The target is the archaeal ParE toxin of the parDE type II toxin-antitoxin system.

Target sequence: MFALQLSRTAQRALDKLPPNIARKIFTHLEELKRDPYRPRPLVDIAPVAGSENMYRLRVGKLRVEYEVDEKINIIKLLKIFSKKRKSDYR

Starting nanobody, numbered sequentially along the chain: QVQLQESGGGLVQPGGSLRLSCAASGLIDEILTMSWYRQAPGKERELVATTSFLTGSTQYADSVKGRFTISRDNAKNTVSLQMNSLKPEDTAVYYCNLFALARGKYREYWGQGTQVTVSS

Backbone model:
Amino acid sequence: MFALQLSRTAQRALDKLPPNIARKIFTHLEELKRDPYRPRPLVDIAPVAGSENMYRLRVGKLRVEYEVDEKINIIKLLKIFSKKRKSDYR
Amino acid sequence: QVQLQESGGGLVQPGGSLRLSCAASGLIDEILTMSWYRQAPGKERELVATTSFLTGSTQYADSVKGRFTISRDNAKNTVSLQMNSLKPEDTAVYYCNLFALARGKYREYWGQGTQVTVSS
């Protein structure tokens, strides 16, 4: 079992989200805490290129970057952001 | 302001039991999770048990599985930790943790902690 820890950057991003979107992210995070390495329903993840211990969770248009510290069983949420680029113009 | 009030800590002999409670108060619109952490002297704070108000799921640290039970009280915004078969290594300050929507923002809140001491 892993605990979540929010960075200040992740907390600020979370503060800007509509409550229903934040709630959806937490539903995905509750499943992520069981196994932060294995992709499965609600856990749409991939490693971040160029990093040894960072992963990205996809929730709709949002991305949650996190790292895993197995020594203390913590998932640290590093940032939460959206894809704001030209894909929004479809 | 959102406040957490812990209770139920104390001194108990090995093999004994304690029940911790944590009540969240203030203007809270929605609770996502309530959790118990602990910190022993010279160690990092660790997650002990967590319950999701969204999914109803519970999770436990391996060191407490089968001995500790986290539950939500029928009273609003309260979580309890039933701790059975206590061992000296369970000695720690136990902290309540809350993720909740309050004043339009999802935030993390911490209690001040309650001491649990397991000793002869």
């Amino acid at each position: 079992m892993f605990a979540l820890q929010l960075s200040r950057t992740a907390q600020r991003a979370l503060d800007k989200l509509p409550p229903n979107i934040a709630r959806k992210i937490f539903t995905h995070l509750e499943e992520l805490k069981r196994d932060p390495y294995r992709p499965r329903p609600l856990v749409d993840i991939a490693p971040v290129a160029g990093s040894e211990n960072m992963y990205r969770l996809r929730v709709g248009k949002l991305r949650v970057e996190y790292e895993v510290d197995e020594k203390i069983n913590i998932i640290k949420l590093l940032k939460i952001f959206s894809k704001k680029r030209k894909s929004d113009y479809r | 302001q959102v406040q957490l009030q812990e209770s139920g800590g104390g001194l108990v002999q090995p093999g004994g039991s304690l029940r911790l409670s944590c009540a969240a108060s203030g203007l809270i619109d929605e609770i996502l999770t309530m959790s118990w952490y602990r910190q022993a002297p010279g160690k990092e704070r660790e997650l002990v048990a967590t319950t999701s108000f969204l999914t109803g799921s519970t999770q436990y640290a391996d060191s407490v599985k089968g001995r500790f039970t986290i539950s939500r009280d029928n009273a609003k915004n309260t979580v309890s930790l039933q701790m059975n078969s206590l061992k000296p290594e369970d000695t720690a300050v136990y902290y309540c943790n809350l993720f909740a929507l309050a004043r339009g923002k999802y935030r993390e809140y911490w209690g001040q902690g309650t001491q649990v001491t397991v000793s002869s």

All structures here are computed, and every effect on binding comes from a calculated assessment of the interface rather than from an experiment.

The first design applies E30K/T50R/F99Y/Y106T to the starting nanobody, the initial template. Binder E30 forms a salt bridge with target R23, and T50 grazes target M1 and K33. In CDR3, F99 packs against target L6 and F26, while Y106 lies against P19, A22 and F26 and hydrogen bonds to Q11 and P19. Predicted affinity falls sharply, and no reliable pose emerges. Placing positive charges near target R23 and K33 while shrinking an aromatic contact could explain the loss.

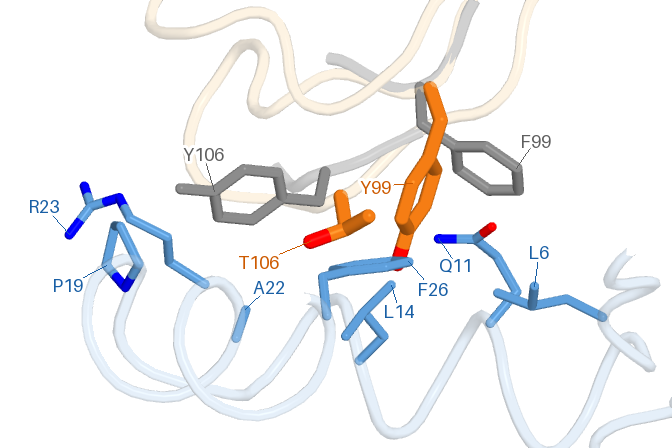
Y106T and F99Y near target L6, A22 and F26, with old side chains gray, new ones orange and target residues blue. These views use one predicted model apiece and draw its polar contacts as dashes; the text counts only contacts that most of the models share.

T33V/R107A changes a CDR1 threonine at the edge of target E30 and a CDR3 arginine that rests on target Q11 and pairs with D15. Predicted binding is much weaker, with no dependable placement of the nanobody. Both mutations remove polar groups beside polar target residues, and either may contribute.

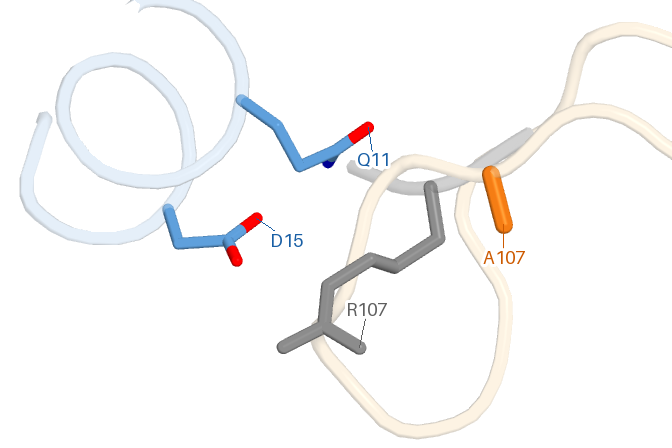
R107A beside target Q11 and D15.

In L32E/T50E/L101Y, the CDR1 leucine being replaced packs on target F26, while T50 skims target M1 and K33, and L101 skims P19. The combination is predicted to destabilize the complex severely, leaving its geometry uncertain. A carboxylate at binder position 32 is probably a poor partner for the nonpolar F26 ring.

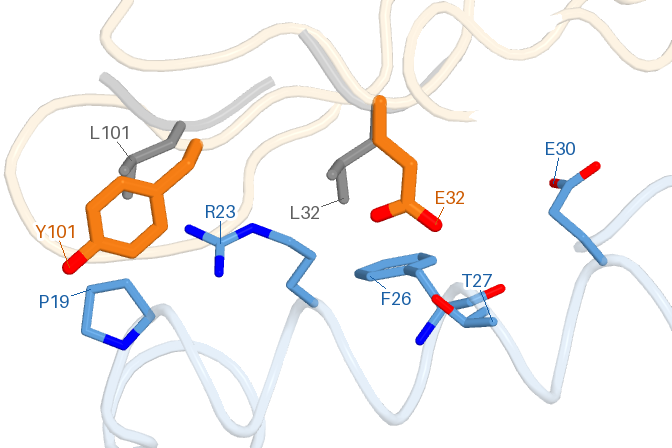
L32E and L101Y near target P19, F26 and E30.

L32V/Q59L shortens that same leucine against target F26 and replaces a CDR2 glutamine lying on target M1. Predicted affinity is lower, and the pose is unresolved. Valine may not reach the ring, and leucine cannot make glutamine's hydrogen bonds.

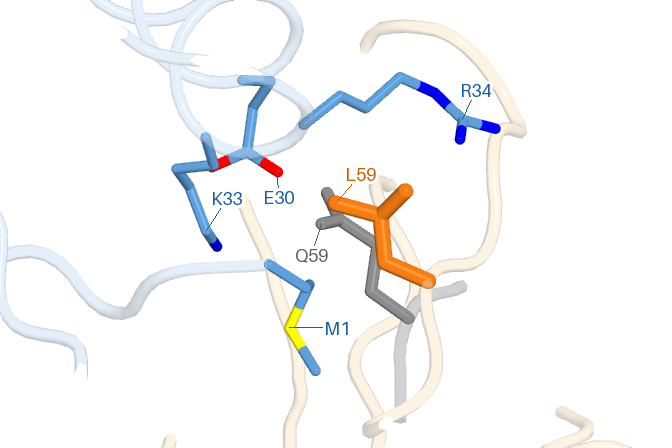
Q59L among target M1, E30, K33 and R34.

Next comes S57T/T58S/F99L/E108F. In CDR2, S57 brushes target R34 and T58 has no lasting contact. In CDR3, F99 sits on target L6 and F26, and E108 only just reaches L4. Predicted affinity rises substantially, and this design becomes the template. F108 now packs on target L6, L99 keeps only F26, and the CDR2 contacts are unchanged. Exchanging a charge for an aromatic ring beside the target's strand leucines is the likeliest benefit, though it is not tested alone.

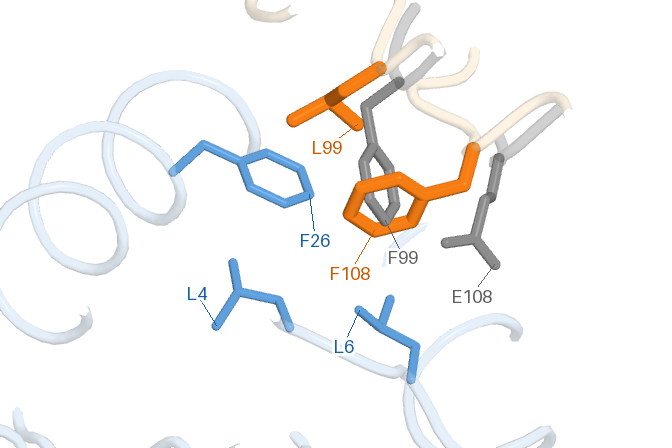
F99L and E108F with target L4, L6 and F26.

L101F/R107N alters the leucine near target P19 and the arginine that contacts target Q11 and D15. Predicted binding is stronger, and both mutations are carried forward. N107 gives up the salt bridge but hydrogen bonds to Q11, while F101 has no persistent contact. Elsewhere, binder S52 and Q59 engage target E30, Y106 trades target P19 for L14, and framework E44 leaves target I72. The gain may come from this broader resettling.

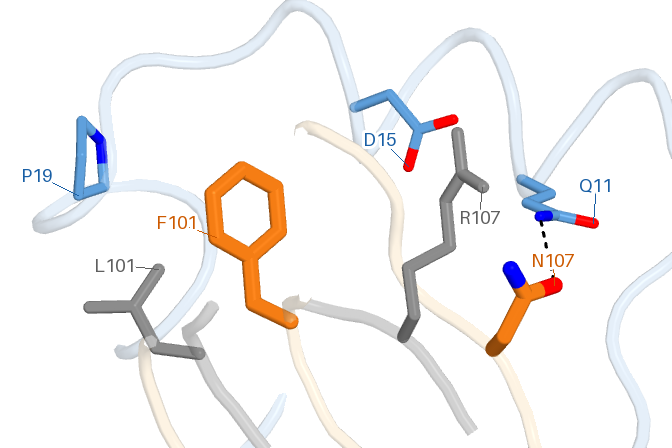
R107N and L101F near target Q11, D15 and P19.

L99F/F101R/N107R restores two starting residues, replacing the leucine on target F26 and the asparagine bonded to Q11, and puts arginine in place of the noncontacting F101. Predicted affinity is essentially unchanged, so the template stays. F99 regains target L6, R107 regains the D15 salt bridge, and R101 meets P19. These gains may be offset by R101 approaching the positive target R23, and by Y106 losing its packing on D15 and F26.

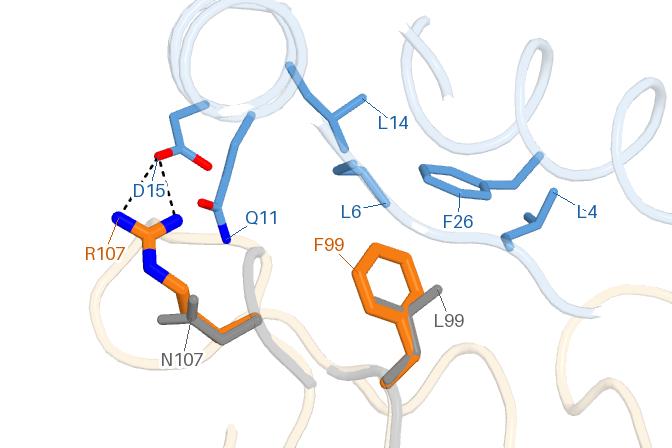
L99F and N107R with target L6, Q11, D15 and F26.

T50V/S52F/T55D/Y106H touches both sides of the interface. T50 lies near target M1 and K33, S52 against target E30, and T55 against T27. Y106 makes backbone hydrogen bonds to target Q11 and D15 and packs on L14, D15, A22 and F26. The set is expected to hurt badly and yields no trustworthy pose. Phenylalanine may crowd the serine's site, and histidine offers less nonpolar surface than tyrosine.

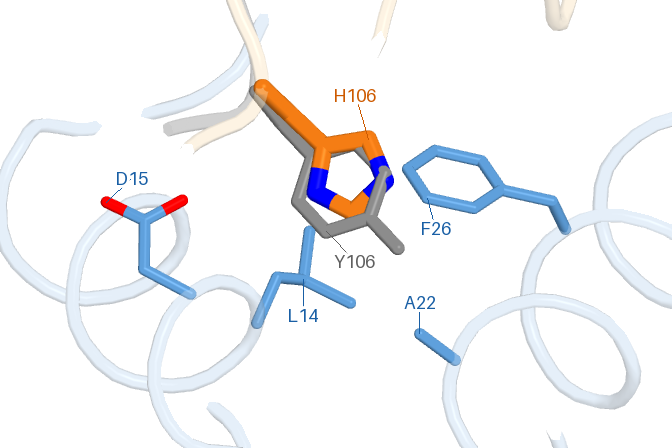
Y106H near target L14, D15, A22 and F26.

L32I/L54F/Y106H/F108V changes four packing residues: L32 on target F26, L54 on R23 and F26, Y106 between the target's helices, and F108 along L4, Q5 and L6. Predicted affinity is far lower. I32 holds F26, but F54 loses it and V108 hardly reaches the strand. H106 keeps the backbone bonds and adds a hydrogen bond to D15, yet loses A22. Thinner hydrophobic packing probably outweighs the added bond.

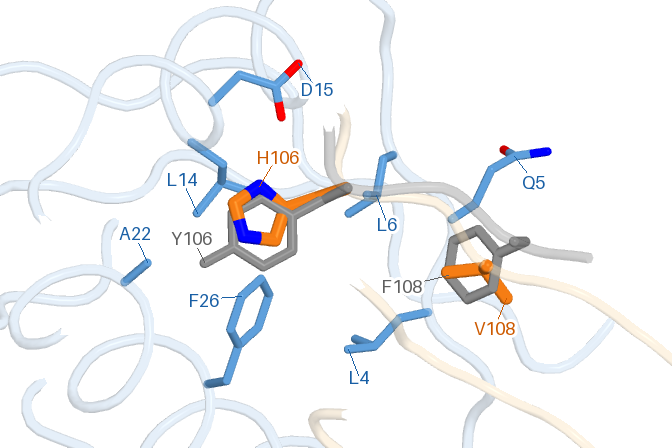
Y106H and F108V with target L4, L6, L14, D15, A22 and F26.

T33D/L99F/N107R replaces the threonine bordering target E30, the leucine on target F26 and the asparagine on Q11. Predicted binding weakens greatly. D33 touches F26 and forms a salt bridge with target K33, but it also sits close to the negative target E30, which loses its contacts with binder S52 and Q59. The other two mutations already appeared in a design with no net change, so repulsion from D33 is the leading suspect.

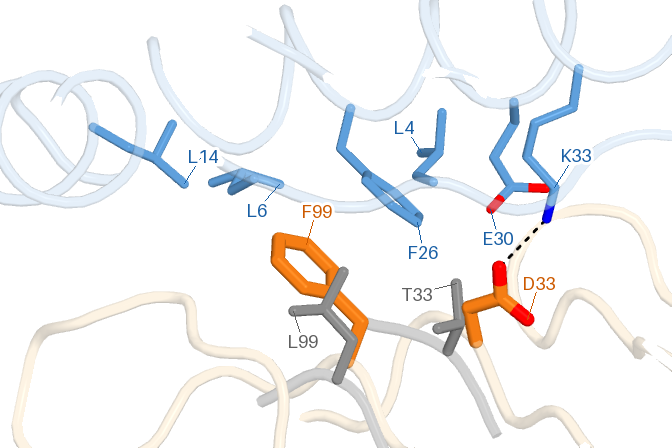
L99F and T33D near target L14, F26, E30 and K33.

With E30I/S52H/N107H, the positions concerned are binder E30, paired with target R23; S52, against target E30; and N107, bonded to target Q11. Predicted affinity drops steeply, and the nanobody finds no convincing position. Isoleucine cannot keep the salt bridge, and histidine may be too large at position 52.

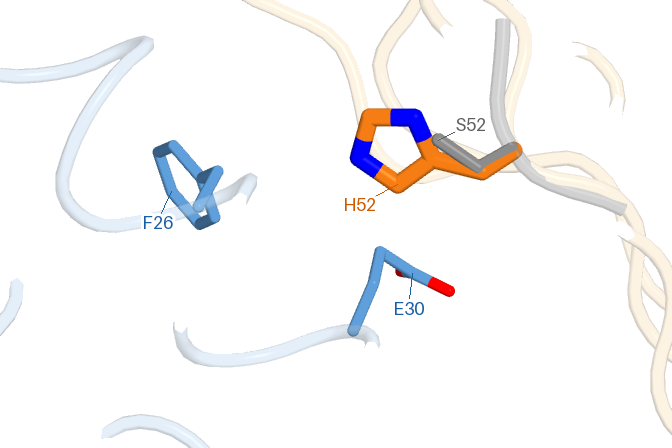
S52H beside target F26 and E30.

S52D/G104A/Y106H again changes the serine on target E30 and the tyrosine spanning target L14, A22 and F26, along with a CDR3 glycine that brushes D15. It is predicted to destabilize the complex strongly, with no clear pose. Aspartate would face a like charge, and alanine may restrict the CDR3 turn.

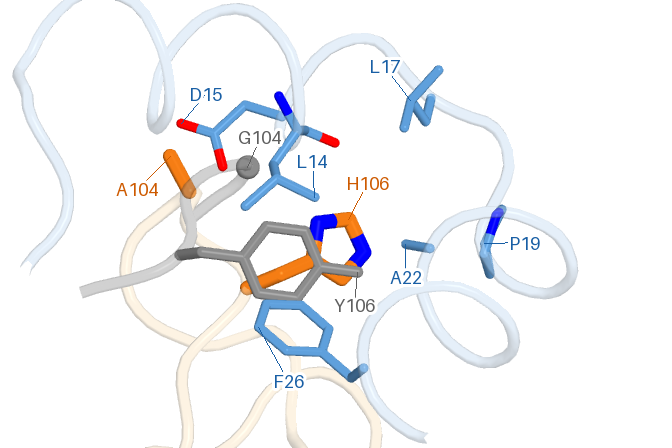
Y106H and G104A near target L14, D15, A22 and F26.

L32F/L99Y/N107E enlarges two leucines that pack on target F26 and puts an acid in place of the asparagine bonded to Q11. Predicted binding is far weaker. The nanobody adopts a different pose, with F32 on target R38 and P39, Y99 among target Y37, P39, I45 and Y55, and E107 making no stable contact. Crowding around F26, or repulsion between E107 and target D15, may disfavor the original site.

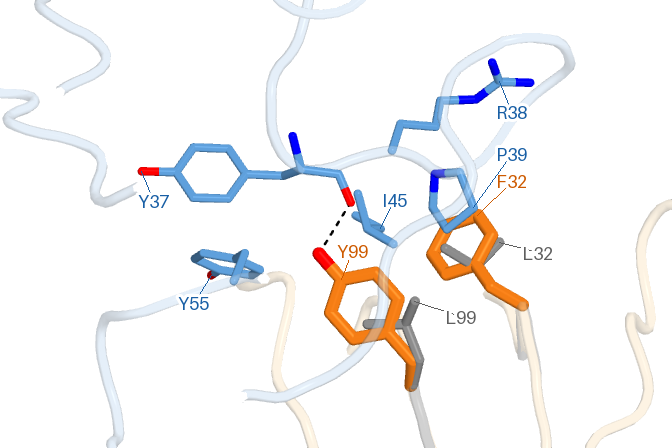
L99Y and L32F with target Y37, R38, P39, I45 and Y55.

L32I/G56L/L99F revisits the same two leucines on target F26 and changes a CDR2 glycine that makes no regular contact. Predicted affinity is higher, making this the new template. I32 stays on F26, F99 reaches both L6 and F26, and binder Q59 adds a hydrogen bond to target E30, although F108 loses target Q5. Fuller packing around F26 may help, but L99F also occurs in designs that bring no gain. L56 stays off the target, so the contacts do not explain any part it plays.

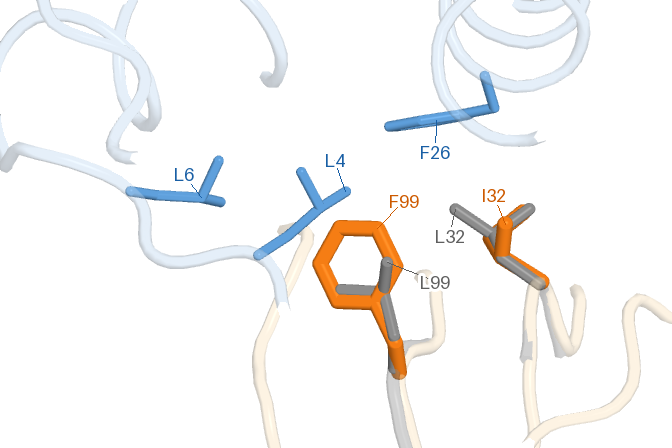
L99F and L32I with target L4, L6 and F26.

S52A/Q59Y/G104D replaces the serine against target E30, the glycine near target D15, and Q59, which lies on target M1 and R34 and hydrogen bonds to target E30. This is expected to hurt considerably, and the binding mode is left undetermined. Tyrosine is unlikely to reproduce the glutamine's bonding geometry, and D104 would bring negative charge toward D15.

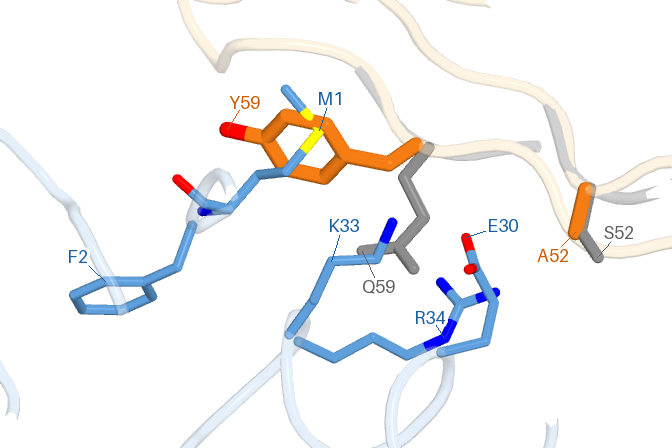
Q59Y and S52A near target M1, E30, K33 and R34.

In T33Y/F99L/Y106M, T33 starts at the fringe of target E30 and K33, while F99 and Y106 both press on target F26, also reaching L6 and L14, respectively. Predicted affinity falls a long way, and no pose is well supported. Losing both rings probably loosens the hydrophobic center, and tyrosine may not fit at position 33.

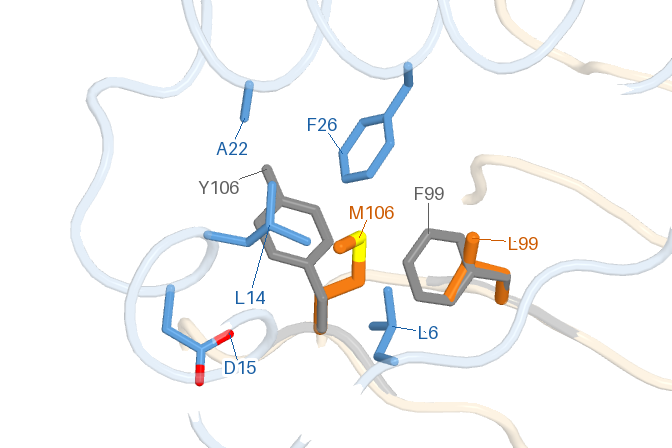
Y106M and F99L near target L6, L14, A22 and F26.

I32F/F99M moves an aromatic ring from one neighbor of target F26 to another, where F99 also covers target L6. Predicted binding is markedly weaker. F32 packs on target R23 and F26, but M99 loses L6. Binder T33 gains a hydrogen bond to target E30, while Q59 loses one to that residue and N107 loses its bond to Q11. The redistributed bulk may shift the nanobody enough to disturb these polar contacts.

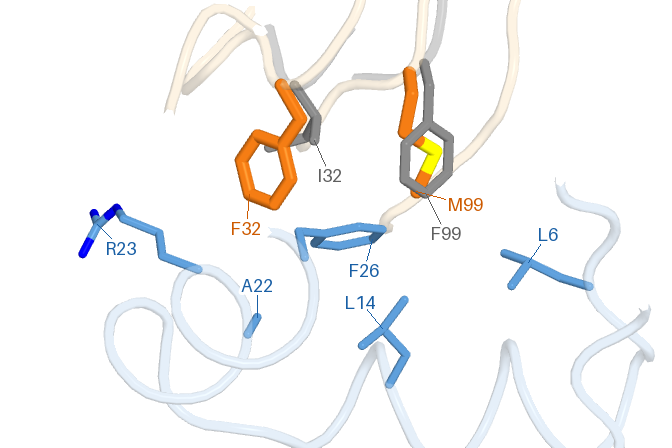
F99M and I32F with target L6, R23 and F26.

S58D/F99L/G104I/Y106T changes light contacts with target R34 and D15 at positions 58 and 104, plus the two CDR3 rings on target F26. Predicted affinity is much lower. D58 and I104 remain peripheral, and L99 loses target L6. T106 keeps the backbone hydrogen bonds and F26 but no longer packs on L14, D15 or A22, suggesting that the backbone bonds cannot substitute for tyrosine's packing.

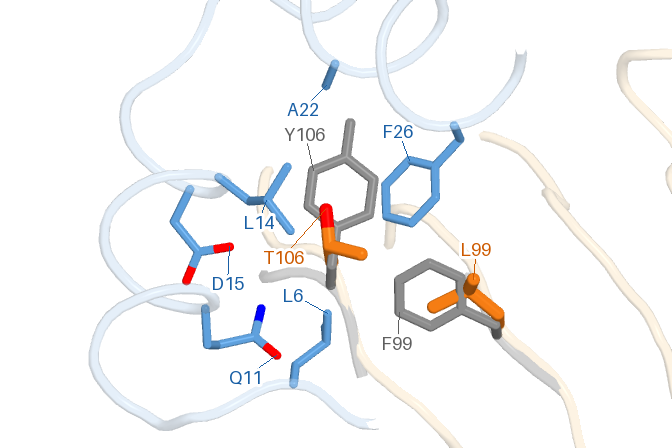
Y106T and F99L near target L6, L14, D15, A22 and F26.

The best design overall carries L32I/G56L/S57T/T58S/L101F/R107N/E108F, with F99 restored. Its modelled interface is confident, and its predicted binding is far stronger than that of the starting nanobody.

Final sequence: QVQLQESGGGLVQPGGSLRLSCAASGLIDEIITMSWYRQAPGKERELVATTSFLTLTSQYADSVKGRFTISRDNAKNTVSLQMNSLKPEDTAVYYCNLFAFARGKYNFYWGQGTQVTVSS

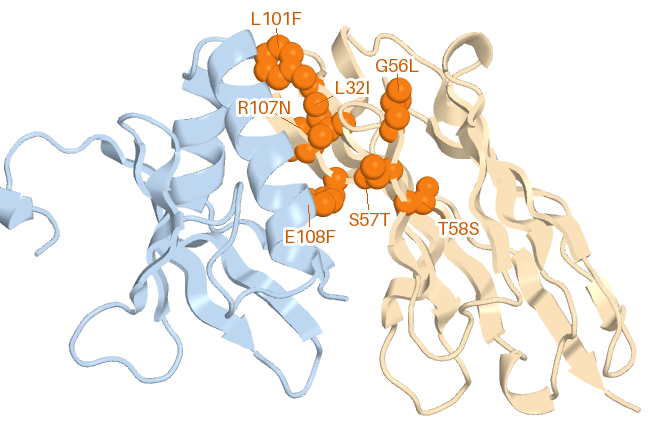
The whole final complex, with the target pale blue, the binder pale orange and side chains that differ from the start as orange spheres.

The predictions favor a binder that surrounds target F26 and extends hydrophobic packing onto the L4 and L6 strand. That means isoleucine or leucine at binder position 32, leucine at 54, phenylalanine or leucine at 99, tyrosine at 106 and phenylalanine at 108. Every design replacing Y106 fares much worse in the predictions, though always alongside other mutations. Framework Y37 and L47 cover target A3.

Around this center, the favored contacts are polar: binder E30 pairs with target R23, a small S52 and hydrogen-bonding Q59 meet target E30, and N107 bonds to target Q11, with arginine also workable there. The predictions argue against acids facing target E30 or D15, positive charge near R23, charged or aromatic residues at binder position 32, bulk at 52, and smaller side chains at 106 or 108.